Scientist: The target is 3-hydroxydecanoyl-[acyl-carrier-protein] dehydratase: MTKQHSFEREELLQCSQGELFGPGNAQLPAPNMLMLDRVVRICEEGGHYGKGELIAELDIHPDLWFFDCHFPGDPVMPGCLGLDAMWQLVGFHLGWLGHPGRGRALGCGEVKFSGQILPDANKVTYHIHMKRVITRRLILGIADGTVSVDGREIYQANDLRVGLFTSTANF

The starting minibinder is: DDDPDDIIIELLPGATLKINPKGETTLTMDETFPNYDPEDVDQEQVKKTLKKMHILSKIFWFINFPVKKKN

Backbone model:
Amino acid sequence: MTKQHSFEREELLQCSQGELFGPGNAQLPAPNMLMLDRVVRICEEGGHYGKGELIAELDIHPDLWFFDCHFPGDPVMPGCLGLDAMWQLVGFHLGWLGHPGRGRALGCGEVKFSGQILPDANKVTYHIHMKRVITRRLILGIADGTVSVDGREIYQANDLRVGLFTSTANF
Amino acid sequence: DDDPDDIIIELLPGATLKINPKGETTLTMDETFPNYDPEDVDQEQVKKTLKKMHILSKIFWFINFPVKKKN
Repeated sequence: MTKQHSFEREELLQCSQGELFGPGNAQLPAPNMLMLDRVVRICEEGGHYGKGELIAELDIHPDLWFFDCHFPGDPVMPGCLGLDAMWQLVGFHLGWLGHPGRGRALGCGEVKFSGQILPDANKVTYHIHMKRVITRRLILGIADGTVSVDGREIYQANDLRVGLFTSTANF
Repeated sequence: DDDPDDIIIELLPGATLKINPKGETTLTMDETFPNYDPEDVDQEQVKKTLKKMHILSKIFWFINFPVKKKN
């Protein structure tokens, strides 16, 4: 079966309902925690390691929920949502590859936060470089990632780790 | 690197937040799956990692990561 290499928001919402990769498999969060409007490119090769690449985007508008509460009178996108978006994408990649199970973040090496995303920005871009995909007793994706706002790179992450689990009852 | 004016916060054992005077922030987490064969992964270690991530996800909501503009 030919894999799809880009996804619009409606398809990401289908993923959030278990309808894109199937029940019990990777899901994106939704609605408010979904930090992606689209996946522009996803492939099995490419990226810094030649082992997979994702490019995804979030359109920025002053109306986004976090600008009202983080913080009143001082709106800024929380850095933790950009970090979570990168974990969301690593999990999405694993499910897109056809691996079974629900995603859980398993940490990271180092993540640097060196810039802000303000309400007058236009677009956030996430870039994920898959480094390893392990499919033995544990399904594990390891990737580096960046977050850019309007072309300016502001977050750099090393060794983002996401596992897929076919049973989460004992967690 | 480790500037004496940096603020270093241990969020949990193995999870550290470093904040420089400009507000630039570096998160470093203890690796749960270092360079080892995943077939030898202890399931109890995985459970501990997932519990740590659950706690950290709640802590992250209370920690602001914005970087102040220079000067």

All structures and binding effects here are computed, not measured.

The first step makes the binder replacements Q43E and V46A. In the helix, Q43 has no steady partner, and V46 rests against target F165. What happens?

Colleague: The pair is predicted to improve binding and becomes the current lead. E43 meets target F165 and hydrogen-bonds to T166 at both backbone and side chain, while A46 touches target L106 and F165. A smaller side chain may let the helix settle closer, but the two effects can't be separated.

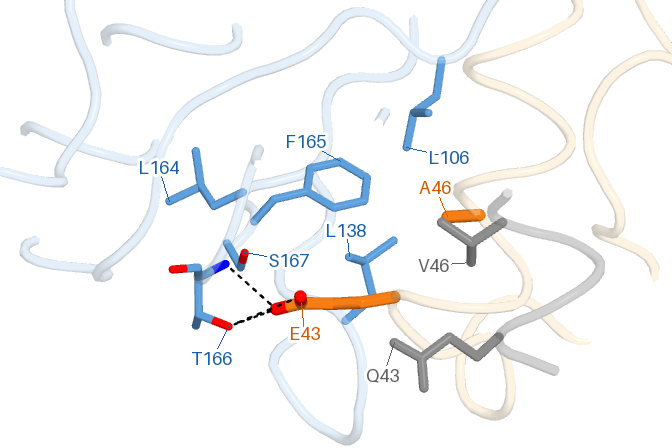
Q43E and V46A near target L106, F165 and T166, with old side chains gray, new ones orange and target residues blue. The close-ups each come from a single predicted structure, whose polar contacts are dashed; the discussion ignores those that don't recur across predictions.

Scientist: Next come P38D and N64L, both in loops. P38 touches target I134; N64 contacts target P78 and C80 and hydrogen-bonds with H70 and G79.

Colleague: Predicted binding is reduced. D38 finds no lasting partner, and L64 keeps only target C80. Lost packing, lost hydrogen bonds or both could be responsible.

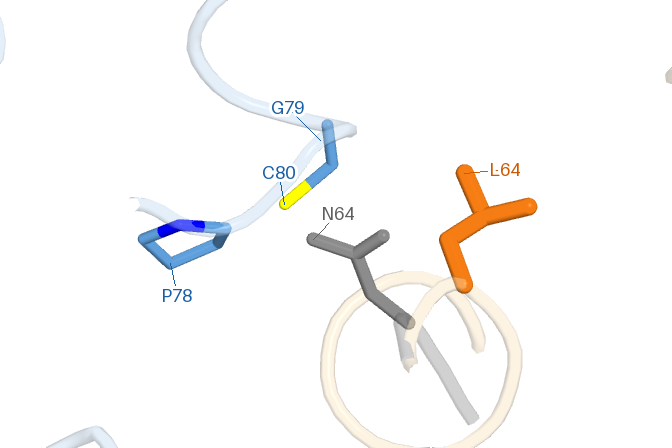
N64L beside target P78, G79 and C80.

Scientist: What about F65L? In the current lead, this loop residue has no consistent target contact.

Colleague: Predicted binding is unchanged. Leucine has none either, so there is probably little to gain or lose. F65 stays.

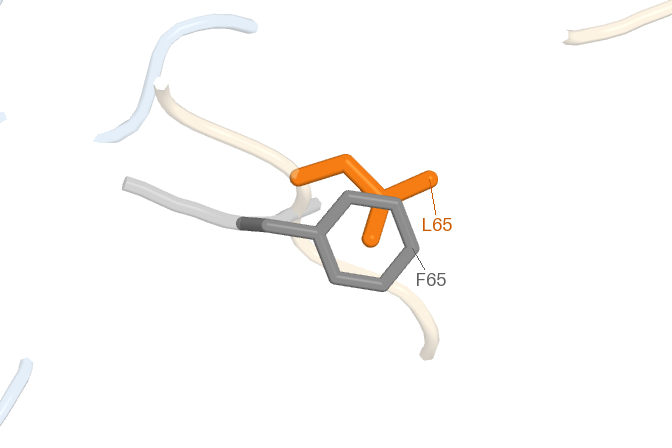
F65L, with no target residue close enough to show.

Scientist: Now M29I with E43M. M29, on a strand, touches target W87, G107 and C108 and pairs with the G109 backbone. E43 holds target F165 and T166.

Colleague: This variant is far less likely to bind, by the model, and can't be placed reliably. Branched isoleucine may fit poorly, and methionine can't reproduce glutamate's hydrogen bonds; either might be the cause.

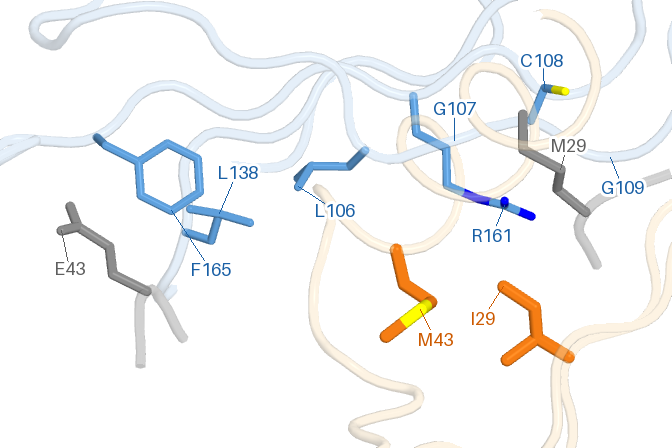
M29I and E43M overlaid on the earlier pose, near target C108, G109 and F165.

Scientist: And the loop replacements D40W and V67I? D40 forms a salt bridge with target R136, and V67 lies against target F113, S114 and G115.

Colleague: They are predicted to destabilize the complex. W40 makes no steady contact, and I67 retains only target F113. The extra bulk apparently doesn't repay the lost charge pair and packing.

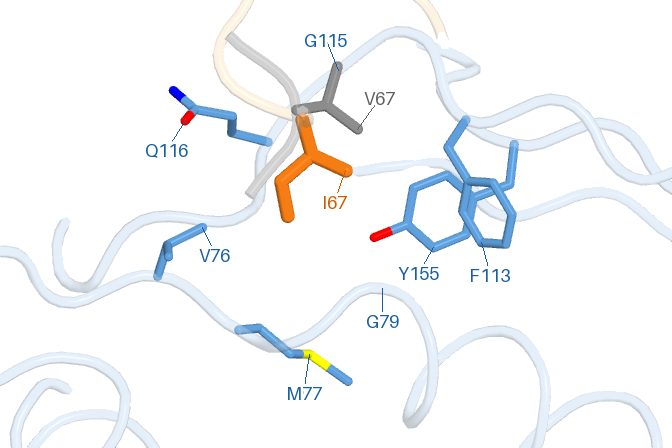
V67I near target F113, G115 and Q116.

Scientist: L27F changes a strand residue whose backbone pairs with target V111.

Colleague: Predicted binding is about the same, so L27 stays. F27 preserves the pairing and touches target C108, suggesting room for a larger hydrophobic group without a net benefit.

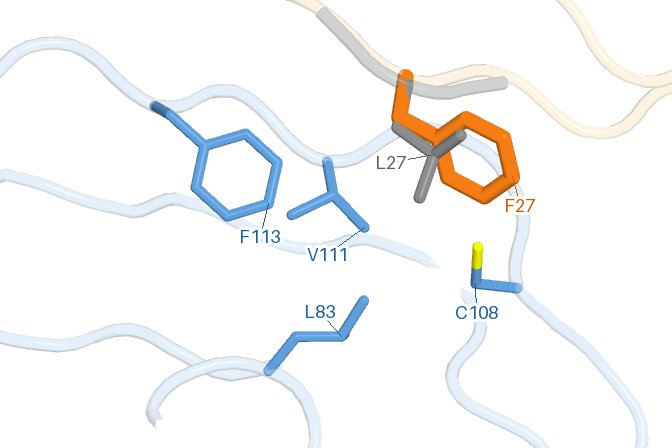
L27F among target L83, C108, V111 and F113.

Scientist: How about E43K with N64Y? E43 hydrogen-bonds to target T166, and N64 to target H70 and G79.

Colleague: They are predicted to impair binding severely, leaving no trustworthy arrangement of the complex. Lysine can't accept hydrogen bonds as glutamate does, and tyrosine may crowd its site, though neither is isolated here.

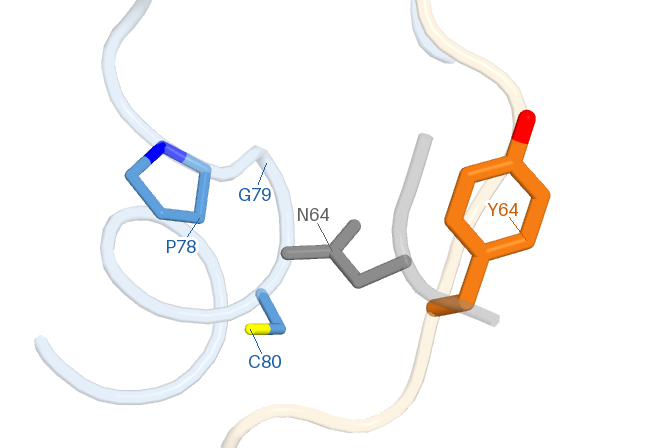
N64Y beside target P78, G79 and C80.

Scientist: The next step combines M29Q and K47L. M29 sits against target W87, G107 and C108, and the helix residue K47 against target F171.

Colleague: Predicted binding is sharply reduced, and the binder's placement is uncertain. A polar amide may be unwelcome beside target W87, but losing K47 could also matter.

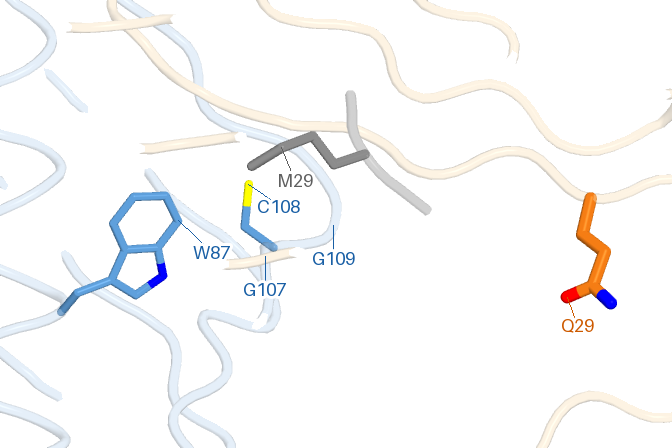
M29Q overlaid on the earlier pose, near target W87, G107 and C108.

Scientist: What does P34M do? That loop proline has no regular partner on the target.

Colleague: It is predicted to stabilize the complex and joins the current lead. M34 lies against target R161, and binder Y36 gains a hydrogen bond to the target's L106 backbone. Methionine offers reach, and removing proline may also let the loop adjust.

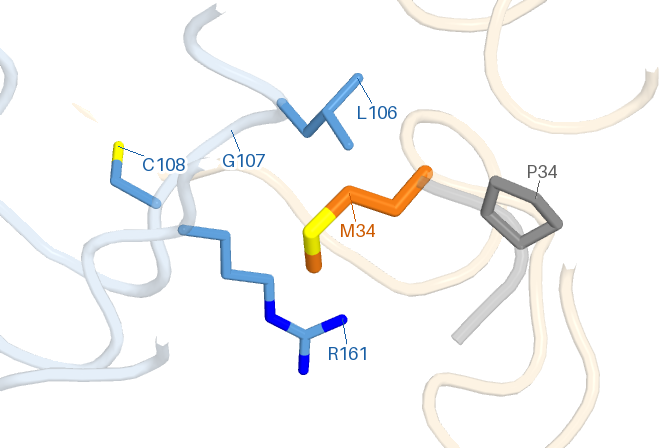
P34M near target L106, G107, C108 and R161.

Scientist: In this new lead, F65 touches target F113. How does F65L fare here?

Colleague: Predicted binding is unchanged, and the replacement isn't kept. L65 loses that contact, which suggests it contributes little.

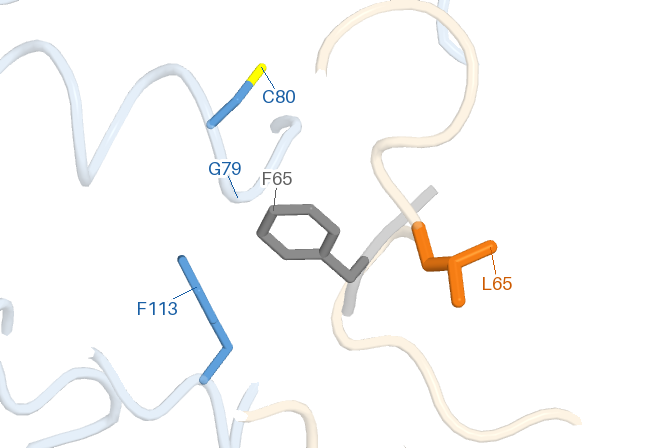
F65L near target G79, C80 and F113.

Scientist: Then D42A with E43N. D42, just before the helix, forms a salt bridge with target R137. E43 now contacts target L138 and F165 and hydrogen-bonds to T166 and S167.

Colleague: By the model, the variant is much less likely to bind, with no dependable pose. Both negative charges disappear, and the shorter asparagine may fall short of glutamate's partners. Their shares of the loss are unknown.

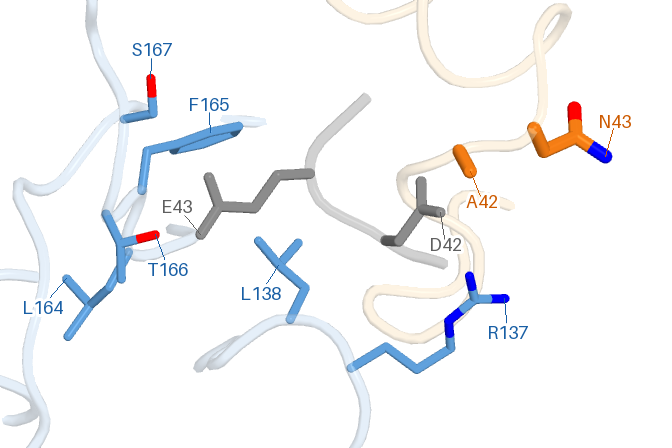
D42A and E43N overlaid on the earlier pose, near target R137, T166 and S167.

Scientist: And P38W with E43W? P38 only grazes the target patch around I134, while E43 has those same hydrogen bonds.

Colleague: The pair is predicted to impair binding. W38 contacts target R132, I134, I142 and R161, and W43 meets target F165, S167 and F171. However, the hydrogen bonds from binder positions 43 and 36 vanish, and the added packing seemingly can't compensate.

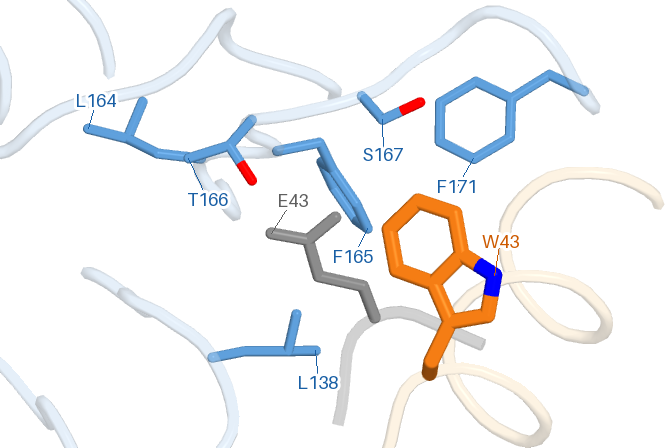
E43W near target F165, T166, S167 and F171.

Scientist: Next are D40L and F65L. D40 pairs with target R136, and F65 touches target F113.

Colleague: Predicted binding holds level, so neither is kept. L40 merely brushes target R137, L65 has no steady contact, and binder D42 loses its salt bridge. These charge pairs appear dispensable here, perhaps because water competes for them.

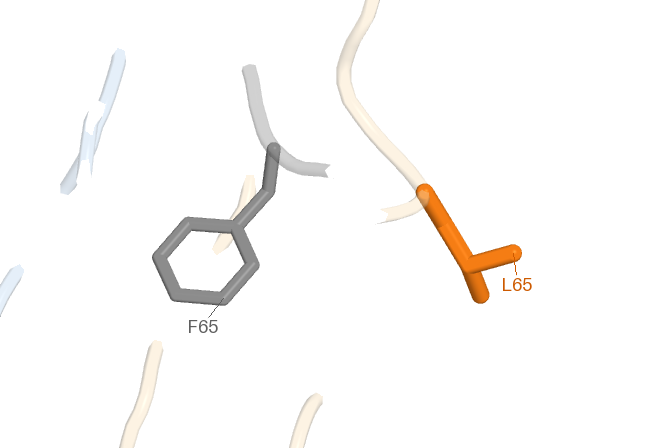
F65L, with no target residue near enough to draw.

Scientist: E39K reverses a loop charge. E39 has a salt bridge to target R132 and a backbone hydrogen bond to target R136.

Colleague: Predicted binding is essentially unchanged, and E39 stays. K39 gives up the bridge but keeps the backbone bond, so the charge seems to matter little.

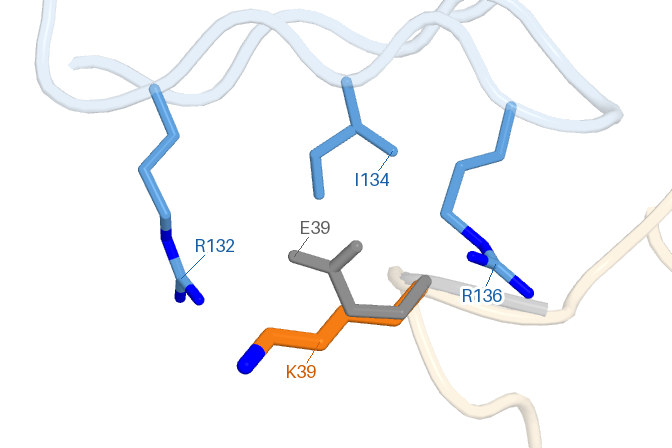
E39K near target R132, I134 and R136.

Scientist: What about L27E? In the current lead, L27 touches target C108 and pairs with the V111 backbone.

Colleague: It is predicted to destabilize the complex greatly, and no reliable pose emerges. Since leucine and phenylalanine both suit this site, the likely cost is burying a charge among hydrophobic target residues.

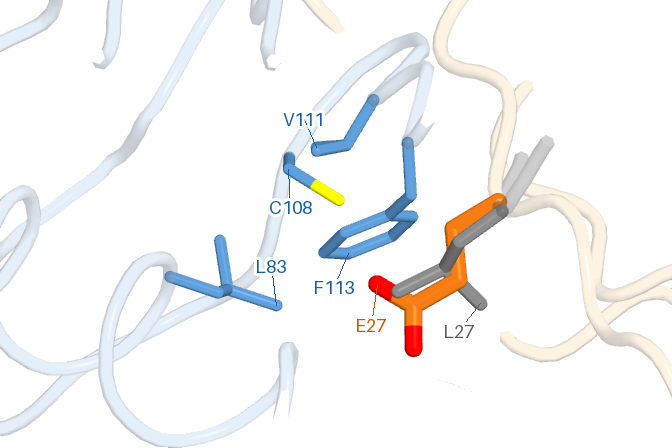
L27E overlaid on the earlier pose, among target L83, C108, V111 and F113.

Scientist: Now M29Q with V67N. M29 contacts target G107 and C108 and pairs with G109; V67 just skims target Q116.

Colleague: Predicted binding is reduced. Q29 retains those contacts and adds a hydrogen bond to the target's C108 backbone, while N67 has no stable partner and binder Y36 loses its hydrogen bonds. Both variants with Q29 fall behind, hinting that methionine fits better, though each carries another replacement.

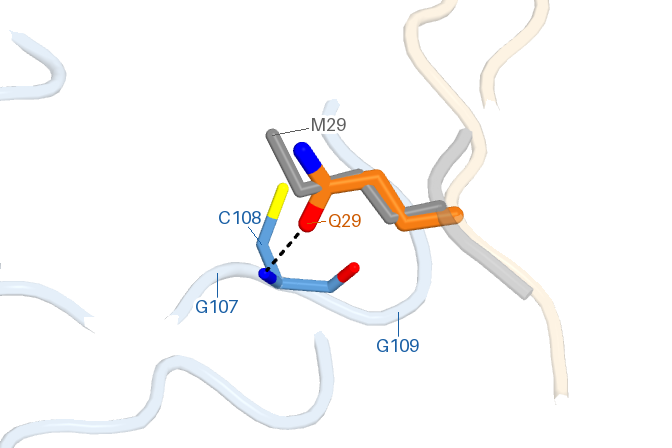
M29Q beside target G107, C108 and G109.

Scientist: How do G14S and M53F fare? G14 is in a loop without steady target contact. M53, on the helix, nestles against target W87, A105, L106 and G107.

Colleague: They are predicted to impair binding strongly. S14 remains unengaged, while F53 loses target L106, as do binder A46 and Y36. A rigid ring may fit worse than flexible methionine, although an effect of S14 on the fold can't be excluded.

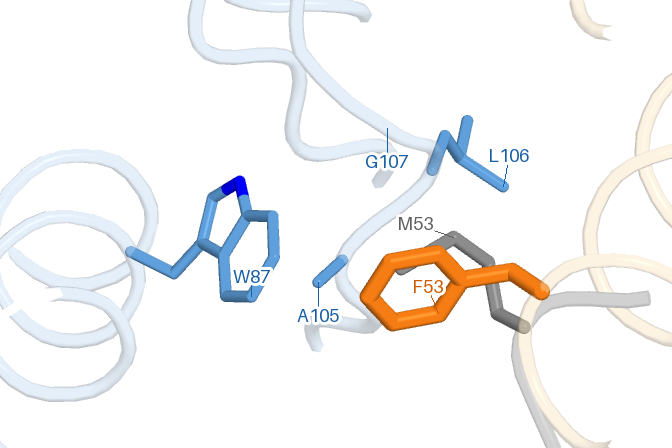
M53F near target W87, A105, L106 and G107.

Scientist: And F60L with F65L? The helix residue F60 lightly touches target C80 and L83, and F65 contacts target F113.

Colleague: This variant is more likely to bind, by the model, and becomes the current lead. L60 grazes target C80 and L65 keeps target F113, which hardly explains the gain. Elsewhere, binder M29 gains target W87 and binder Y36 packs against target L106, so the binder may sit slightly differently. F65L alone is neutral, pointing to F60L or the combination.

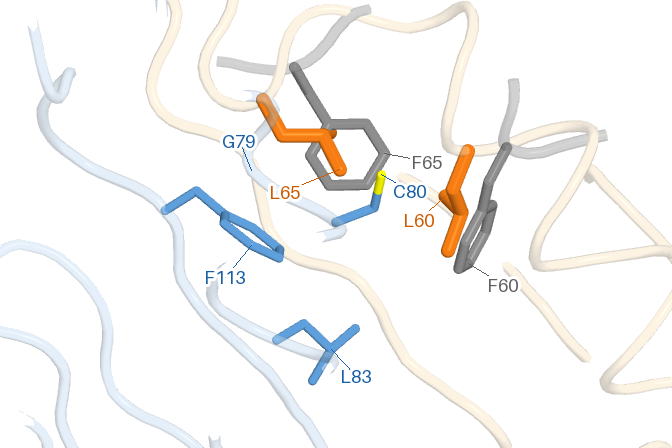
F60L and F65L near target C80, L83 and F113.

Scientist: Which design ranks highest overall?

Colleague: The one carrying P34M, Q43E, V46A, F60L and F65L, whose predicted binding is greatly improved over the start: DDDPDDIIIELLPGATLKINPKGETTLTMDETFMNYDPEDVDEEQAKKTLKKMHILSKILWFINLPVKKKN

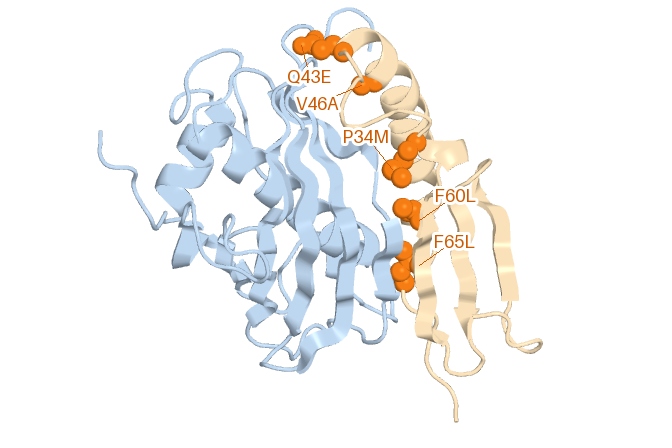
The whole final complex, with the target pale blue, the binder pale orange and side chains that differ from the start as orange spheres.

Scientist: So what does this target want from a binder?

Colleague: The predictions favor a strand whose residues 25, 27 and 29 pair with the backbone of target F113, V111 and G109, with a hydrophobic side chain at 27 and probably methionine at 29. On the binder's helix, A46, T49, L50 and M53 cover target L106 and its surroundings, while glutamate at 43 hydrogen-bonds to target T166. Every variant replacing that glutamate ranks lower, though always alongside a second change.

They also favor binder M34 and Y36 against target R161, and leucines at 60 and 65 together. The binder's loop charges at 39 and 40 appear negotiable. The clearest thing to avoid is a negative charge at 27. Paired replacements also caution against an aromatic ring at 53, glutamine or isoleucine at 29, and leucine or tyrosine in place of N64.